The target is prostate and testis expressed protein 1-like, from Canidae: MTEIIQCRMCHLQFPGEKCSRGRGFCIATENEVCMTGRIFKKDGTPWLTFMGCLEKCANVDKIKWSIYLVKFRCCRGYDLCNESL

The starting antibody Fv, its heavy (H:) and light (L:) chains each numbered sequentially, is: VH: EVQLQESGPSLVKPSQTLSLTCSVTGDSVSRNKWSWIRKFPGNKLEYMGYIIDNGSTYYHPSLKSRISITRDTSKNQYYLQLNSVTTEDTATYYCARGSLEYWGQGTSVTVSS VL: DIVLTQSPATLSVTPGDSVSLSCRASQSISVLLHWYQQKSHESPRLLIKYVKYRLSGIPSRFSGSGSGTDFTLSINSVETEDFGMYFCQQSLTKALTFGGGTKLEIK

Co-folded model of the target and the binder:
């Protein structure tokens, strides 16, 4: 049986601000989990946060992407668990 | 198997503080979301608040000035403290986990002189 | 707070009847509506999440429908163990609220 949880969805959120685009929720079913991704500038300065549902999510510490660093965190223990990541 | 068990006094005098304990087995209170809900006479359910894995809490605005939810991870317990109770706080109190899929058995609390 | 209004308050039926319980929200809550059963001297039991997803162990005679503001819990061919209270609950906001309940009782 696949447990169903609600995840926070936000396509674009700047540091210290509320979600700027795509605030809502998604329902994670089957092999999906809640996720929060954070993007950092090259010098480590926070730039963007995004949230949603993701299949095969893995926790990742600051992977290089072009001139940015990306961090992922995954959770599925309770509804909207990705808001606190 | 996750199990939750409420404990505490069944009778509290007005103006006193109601303190309840939820004892958890089969999971850790350091993970997930842990809630308190109460059911008034007349079958009205009220969500009171929660504590989550990072220790953050949420309290329903109607209770915000009187409620505290805390935990002790070494005892695997979490707690409800409700200050300055009145007879209107008479209810059955439940602890629950996650998206409220696991509930304790409930403990009846009467506020009376 | 988001108000959930359940109707009817009491529903008297004979085992074998099929019934529908209504829950209406004071504002759109999309599909963030859940159903609980509570029998006398028991804790609430989560039946259905997100309108239509039955939890493990919930009989298929229970089904849910609706979106937005109007929601229905249906019980096809009520069995004697189904009598008790039924509550809807919304999770659109952190201030979770429950409906006032529908009592399903034997006629």
């Amino acid at each position: 049986m696949t447990e169903i949880i609600q995840c926070r969805m936000c396509h674009l959120q700047f540091p210290g601000e509320k979600c700027s685009r795509g605030r809502g929720f998604c329902i994670a079913t089957e092999n999906e989990v809640c996720m929060t991704g954070r993007i950092f500038k090259k010098d480590g300065t926070p730039w963007l946060t995004f949230m949603g549902c993701l299949e095969k999510c893995a926790n990742v510490d600051k992977i290089k992407w072009s001139i940015y660093l990306v961090k992922f965190r995954c959770c599925r223990g309770y509804d909207l668990c990705n808001e606190s990541l | 198997e996750v199990q939750l068990q409420e404990s505490g006094p069944s009778l509290v005098k007005p103006s006193q503080t109601l303190s309840l304990t939820c004892s958890v087995t089969g999971d850790s209170v350091s993970r997930n979301k842990w809630s308190w809900i109460r059911k008034f006479p007349g079958n009205k359910l009220e969500y009171m608040g929660y504590i989550i894995d990072n220790g953050s809490t949420y309290y329903h605005p109607s209770l915000k000035s009187r409620i505290s939810i805390t935990r002790d991870t070494s005892k695997n317990q979490y707690y409800l403290q409700l200050n300055s109770v009145t007879t209107e706080d008479t209810a059955t109190y439940y602890c629950a986990r996650g998206s409220l899929e696991y509930w304790g058995q409930g403990t009846s609390v009467t506020v009376s002189s | 707070d988001i108000v959930l209004t359940q109707s009817p308050a009491t529903l008297s039926v004979t085992p074998g009847d099929s019934v529908s319980l209504s829950c209406r929200a004071s504002q759109s809550i999309s599909v963030l509506l859940h159903w609980y059963q509570q029998k006398s001297h028991e804790s609430p039991r989560l039946l259905i999440k997100y309108v239509k997803y039955r939890l493990s162990g919930i009989p298929s005679r229970f089904s849910g429908s609706g979106s937005g503001t109007d929601f229905t819990l249906s019980i096809n061919s009520v069995e004697t163990e189904d009598f008790g209270m039924y509550f809807c609950q919304q999770s659109l906001t952190k201030a979770l609220t429950f409906g006032g309940g529908t009592k399903l009782e034997i006629k």

All structures and binding effects described here are computed predictions, and none is a measurement.

What do L:Ser30Glu in CDR-L1 and L:Ala95Ser in CDR-L3 do to the starting design? They are predicted to be about neutral, so the start remains the working design. Glutamate only grazes the target's Phe25, where serine rested, and position L:95 stays off the interface. New contacts may compensate: L:Leu92 meets Phe25, and the L:Ser91 backbone hydrogen-bonds to Gln6 (unprefixed residues are the target's).

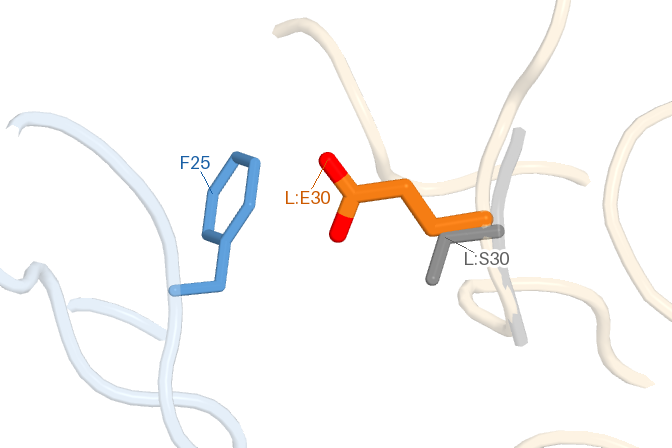
L:Ser30Glu beside Phe25, with the old side chain gray, the new one orange and the target blue. These views use one predicted model apiece and draw its polar contacts as dashes; the description keeps to bonds found in a majority of the models.

How does a mutant with H:Asn54Trp in CDR-H2 and H:Ser99Gly in CDR-H3 fare? It ranks worse. No reliable pose emerges, so the cause is uncertain. Glycine cannot make serine's side-chain hydrogen bond to Asp79, and tryptophan may be too large where asparagine only skirted Ser84.

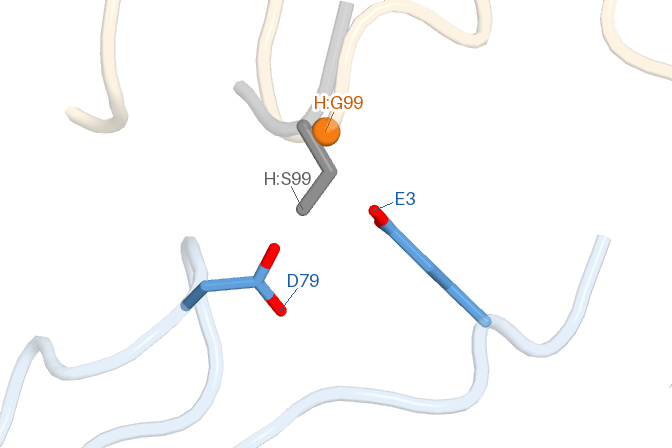
H:Ser99Gly with Glu3 and Asp79.

What follows from H:Lys33Phe in CDR-H1 with H:Gly98Met in CDR-H3? A large predicted loss. The lysine lay against Tyr78 and the glycine just reached it. A rigid ring and a new side chain might crowd that tyrosine, but the complex cannot be modelled with confidence.

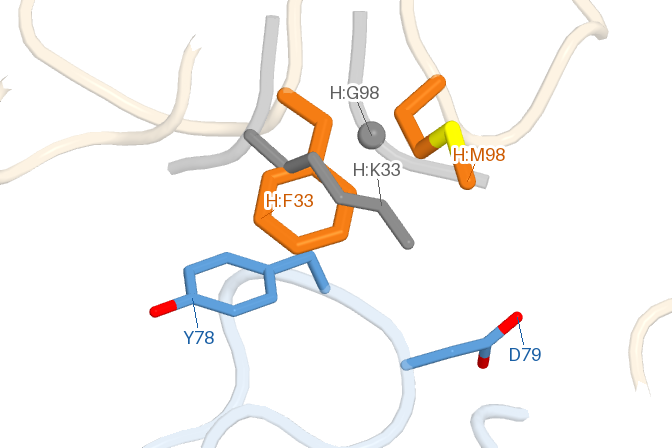
H:Lys33Phe and H:Gly98Met with Tyr78 and Asp79.

What about H:Asn32Asp in CDR-H1 with H:Ser99Asn? This mutant ranks better and becomes the working design. H:Asn99 keeps the hydrogen bond to Asp79, adds one to its backbone, and nestles against Tyr78 and Asp79. H:Asp32 still touches Gly77 but gives up its backbone hydrogen bond there and its contact with Tyr78. The longer amide at H:99 is the likelier source of the gain, though the changes come together.

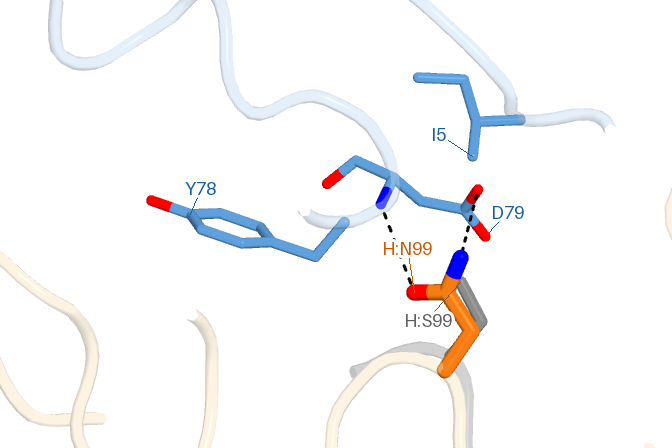
H:Ser99Asn with Ile5, Tyr78 and Asp79.

Where do H:Asp53Glu in CDR-H2, H:Glu101Gln in CDR-H3 and L:Leu32Ile in CDR-L1 place a mutant? It scores below the working design. H:Gln101 gains a hydrogen bond to Glu3, but H:Glu53 loses aspartate's bond to Tyr78. Isoleucine, branching nearer the backbone, keeps Phe25 but not Gln6, and L:Ser30 leaves Phe25. These losses appear to outweigh the new bond.

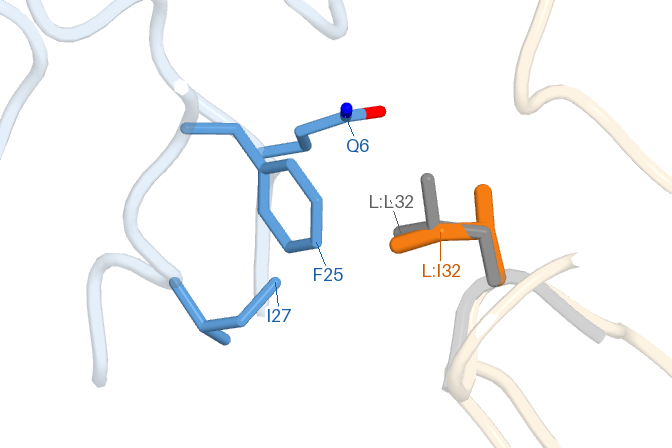
L:Leu32Ile with Gln6, Phe25 and Ile27.

What happens when H:Glu101Asp and L:Leu32Ala shorten two side chains? The mutant is expected to be a weaker binder. Neither acid at H:101 steadily engages the target, which points toward L:32. Alanine scarcely reaches Phe25, whereas leucine covered Phe25 and Gln6. An added hydrogen bond from L:Tyr50 to Gln6 seems insufficient compensation.

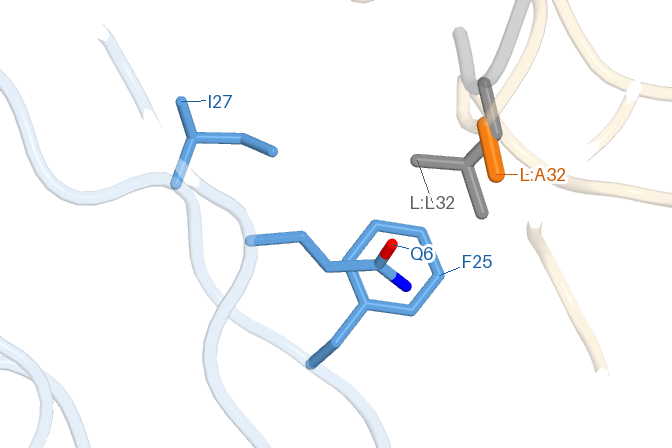
L:Leu32Ala with Gln6, Phe25 and Ile27.

And H:Asp53Phe, H:Asn54Ser and L:Leu32Phe together? They are predicted to be deleterious. H:Phe53 touches Tyr78 and Ser84 but cannot keep the hydrogen bond to the tyrosine, and H:Ser54 makes no lasting contact. L:Phe32 retains Gln6 and Phe25, yet L:Ser30 loses Phe25, perhaps displaced by the larger ring.

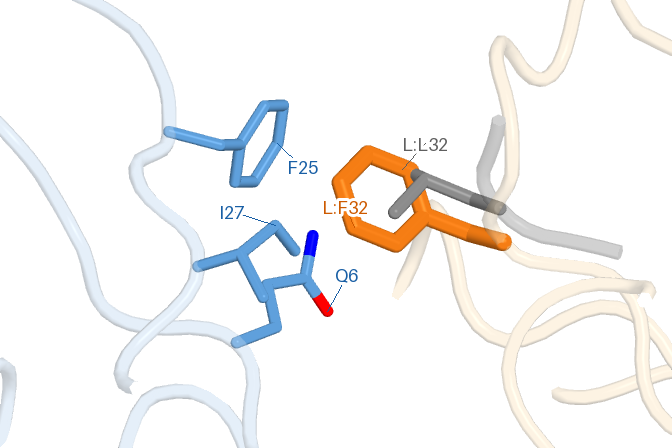
L:Leu32Phe with Gln6, Phe25 and Ile27.

How does L:Ser30Ile combine with L:Tyr53Gln in CDR-L2? The pair ranks worse. Isoleucine holds on to Phe25, while glutamine trades the ring's contact with Ile4 for Glu3 and a hydrogen bond to the Thr2 backbone. Contacts appear elsewhere with Ser84, Gln6 and Phe25, but L:Lys49 loses the Ile4 backbone, L:Tyr50 loses Ile27 and H:Asp32 loses Gly77. The hold around Ile4 may matter more than these additions.

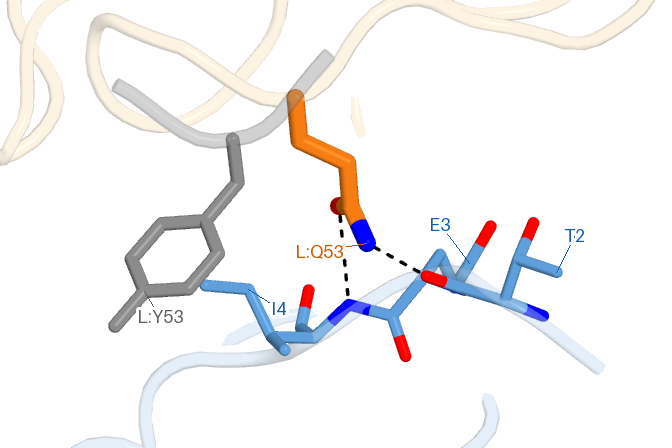
L:Tyr53Gln with Thr2, Glu3 and Ile4.

What is the effect of H:Asp32Thr with L:Tyr50Trp in CDR-L2? It is a predicted loss. Threonine hydrogen-bonds to the Gly77 backbone and touches Tyr78. Tryptophan covers Ile4, Ile5, Gln6 and Ile27 as tyrosine did, but lacks its hydroxyl and its bonds to Asp79 and the Gln6 backbone. That, along with L:Ser30 leaving Phe25, may explain the result.

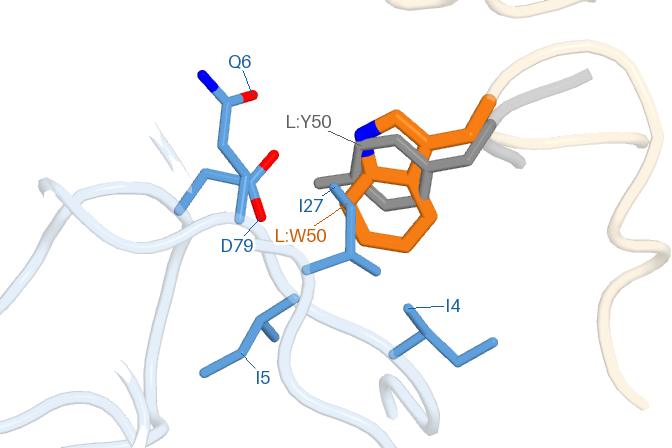
L:Tyr50Trp with Ile4, Ile5, Gln6, Ile27 and Asp79.

What comes of H:Arg97Glu in CDR-H3 with L:Tyr53Leu? The mutant scores far below the working design and has no dependable pose. The arginine only brushed Met1, so its contacts explain little. Reversing its charge might disturb the loop or repel the target's acids, while leucine may cover Ile4 less well than tyrosine.

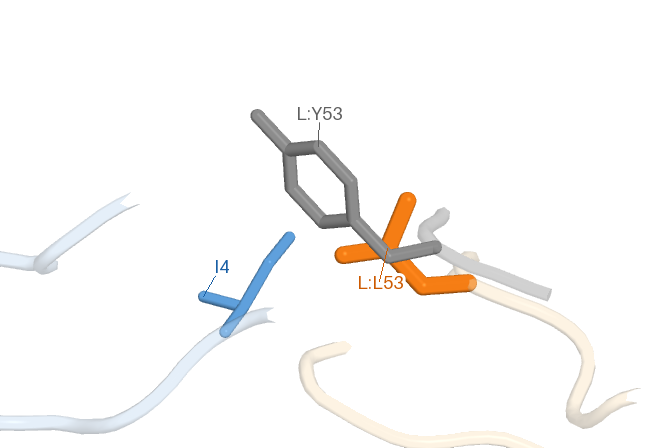
L:Tyr53Leu with Ile4.

What if H:Asn99Ser restores the original serine, alongside L:Leu92Tyr in CDR-L3? A weaker binder is expected. Serine keeps the hydrogen bonds to Asp79 and its backbone but loses the close fit against Tyr78 and Asp79. Neither residue at L:92 steadily meets the target, though L:Ser56 now touches Met1. This suggests that asparagine contributes through shape as well as polarity.

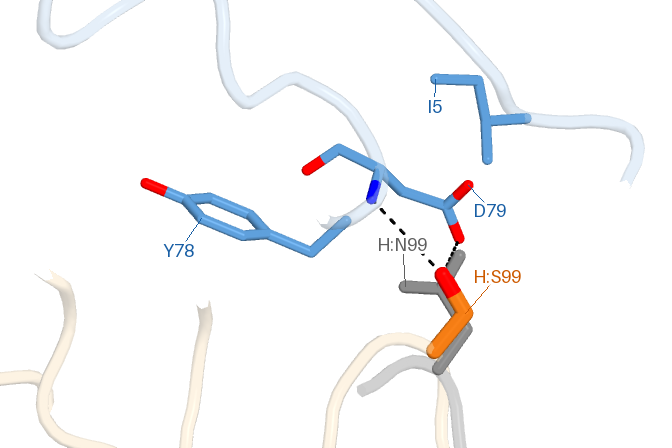
H:Asn99Ser with Ile5, Tyr78 and Asp79.

How do H:Asp32Leu, H:Asp53Pro and, in CDR-L2, L:Leu55Phe compare? They rank about level with the working design and are not kept. H:Leu32 reaches Tyr78 as well as Gly77, proline touches Tyr78 without the former hydrogen bond, and phenylalanine settles against Glu3. The L:Ser91 backbone also bonds to Gln6. The added contacts plausibly offset the lost bond.

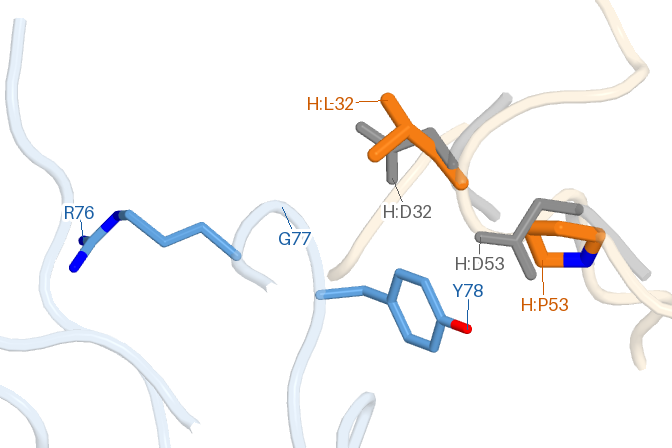
H:Asp32Leu and H:Asp53Pro with Arg76, Gly77 and Tyr78.

What do H:Arg97Leu and L:Leu32Asp bring? They bring a predicted loss, with the binder in a different pose. Neither new residue maintains contact with the target. A short, charged aspartate is probably a poor substitute for leucine against Phe25 and Gln6, although removing the arginine may also contribute.

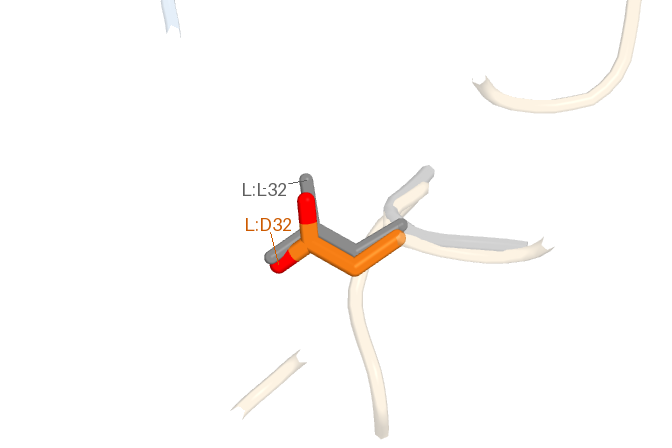
L:Leu32Asp, with the old binder overlaid on the new pose.

How does H:Lys33Arg with L:Ser30Asp fare? The pair is predicted to be beneficial and joins the working design. Arginine lies against Tyr78 and aspartate against Phe25, like their predecessors. The L:Ser91 backbone gains a hydrogen bond to Gln6, while H:Glu101 comes close to the like-charged Glu3. Arginine's flat guanidinium may suit the tyrosine ring, but the contacts do not settle which change helps.

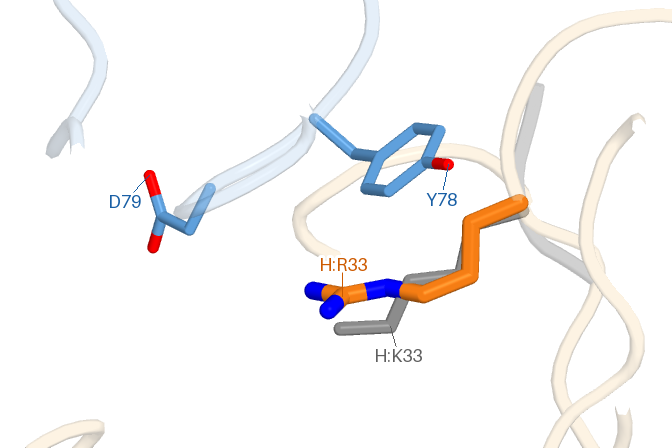
H:Lys33Arg with Tyr78 and Asp79.

What results from H:Gly98Arg, L:Tyr50Leu and the framework change L:Lys49Arg? A predicted gain, and all three are carried forward. H:Arg98 rests on Gly77 and hydrogen-bonds to its backbone. L:Arg49 preserves the bond to the Ile4 backbone and forms salt bridges with Glu3 and Asp79. Leucine keeps only Ile4 and Ile27 among tyrosine's partners, while L:Ser91 adds a side-chain bond to Gln6. The new polar contacts may take over the work of the tyrosine hydroxyl, though no change is tested alone.

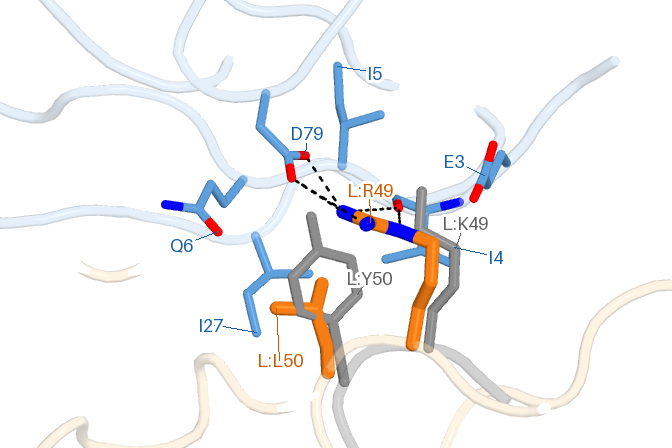
L:Tyr50Leu and L:Lys49Arg with Glu3, Ile4, Ile5, Gln6, Ile27 and Asp79.

Where does a mutant with L:Leu32Val and, in CDR-L3, L:Ser91Leu rank? It ranks worse than the working design. Valine reaches Phe25 but not Gln6, and L:Leu91 loses serine's hydrogen bonds to Gln6. L:Arg49 also parts from Glu3. H:Arg33 gains a bond to the Asp79 backbone, apparently too little to make up for this.

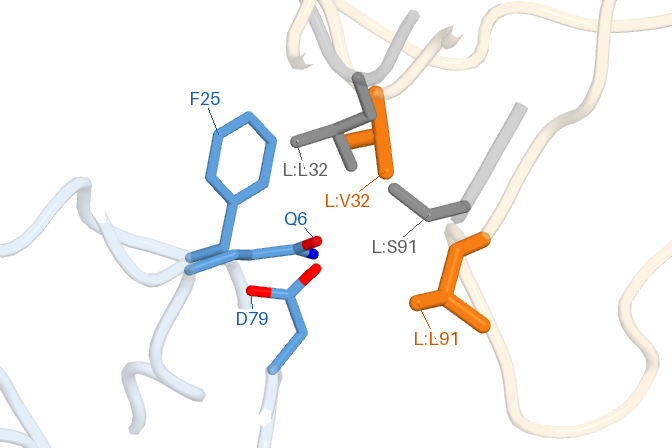
L:Leu32Val and L:Ser91Leu with Gln6, Phe25 and Asp79.

What about H:Arg33Tyr, L:Tyr53Arg and L:Leu55Tyr? This mutant is expected to be a much weaker binder, and its placement is unreliable. It replaces side chains that lay against Tyr78 and Ile4, whereas L:Leu55 had no regular partner. The result echoes earlier mutants with a ring at H:33 or without L:Tyr53, but the causes cannot be separated.

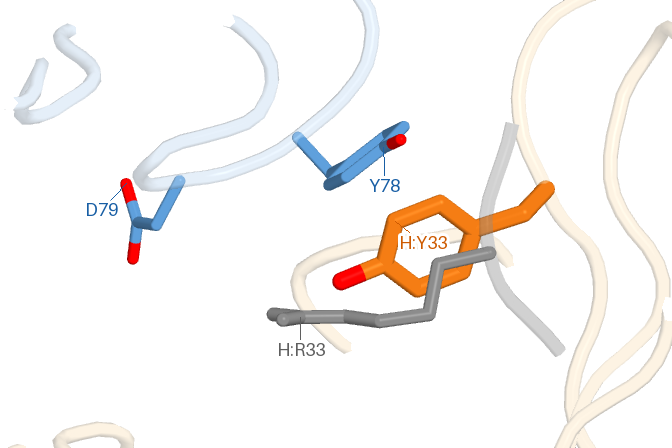
H:Arg33Tyr with Tyr78 and Asp79.

How do H:Arg98Lys, L:Leu32Glu and L:Leu50Val fare together? They score far below the working design. The pose shifts: lysine meets Glu83 instead of Gly77, glutamate leaves Gln6 and Phe25 to graze Cys75, and valine loses Ile4 and Ile27. L:Asp30 also leaves Phe25. Adding charge and removing bulk at this largely nonpolar patch may unseat the light chain, and lysine may not reproduce arginine's hold on the backbone.

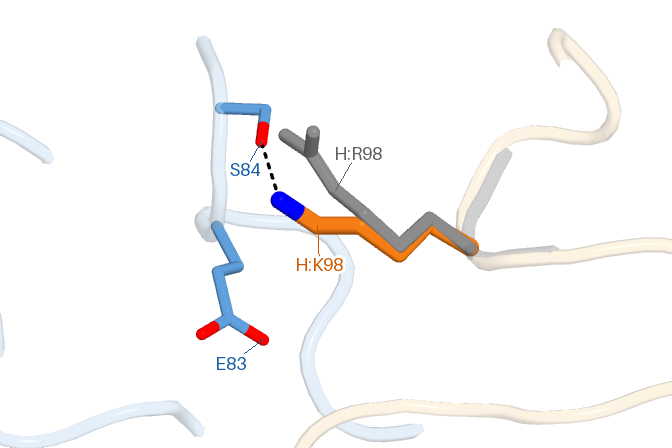
H:Arg98Lys with Glu83 and Ser84, the old binder overlaid on the new pose.

The best design carries H:Asn32Asp, H:Lys33Arg, H:Gly98Arg, H:Ser99Asn, L:Ser30Asp, L:Lys49Arg and L:Tyr50Leu. It ranks far better than the start, and its interface is predicted with moderate confidence.

Its sequence is: VH: EVQLQESGPSLVKPSQTLSLTCSVTGDSVSRDRWSWIRKFPGNKLEYMGYIIDNGSTYYHPSLKSRISITRDTSKNQYYLQLNSVTTEDTATYYCARRNLEYWGQGTSVTVSS VL: DIVLTQSPATLSVTPGDSVSLSCRASQSIDVLLHWYQQKSHESPRLLIRLVKYRLSGIPSRFSGSGSGTDFTLSINSVETEDFGMYFCQQSLTKALTFGGGTKLEIK

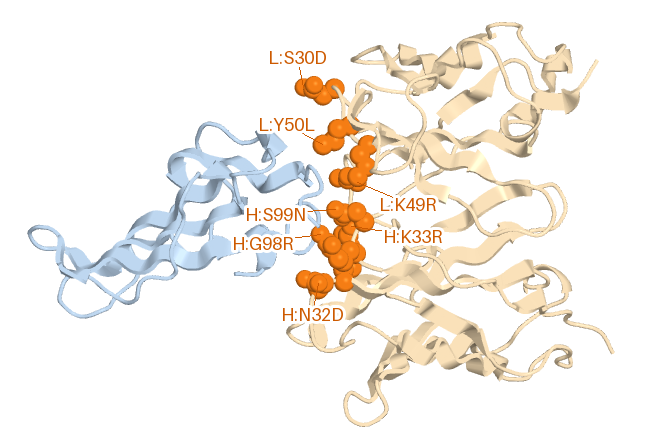
The final complex, with the target pale blue, the binder pale orange and side chains that differ from the start as orange spheres.

The predictions favor a heavy chain that surrounds Gly77, Tyr78 and Asp79. H:Arg33 and H:Ile52 lie against the tyrosine, H:Arg98 donates a hydrogen bond to the Gly77 backbone, and the amide of H:Asn99 both fits against Asp79 and bonds to it. Positions H:32 and H:53 appear less particular.

On the light chain, they favor leucine at L:32 against Gln6 and Phe25, serine at L:91 bonding to Gln6, and tyrosine at L:53 over Ile4. Leucine at L:50 covers Ile4 and Ile27, accompanied by arginine at L:49 to pair with Glu3 and Asp79.

They disfavor smaller, beta-branched, aromatic or acidic residues at L:32, aromatic rings at H:33, shorter side chains at H:99, and replacing L:Tyr53 or H:Arg97. Every mutant combines changes, so each of these preferences remains an inference.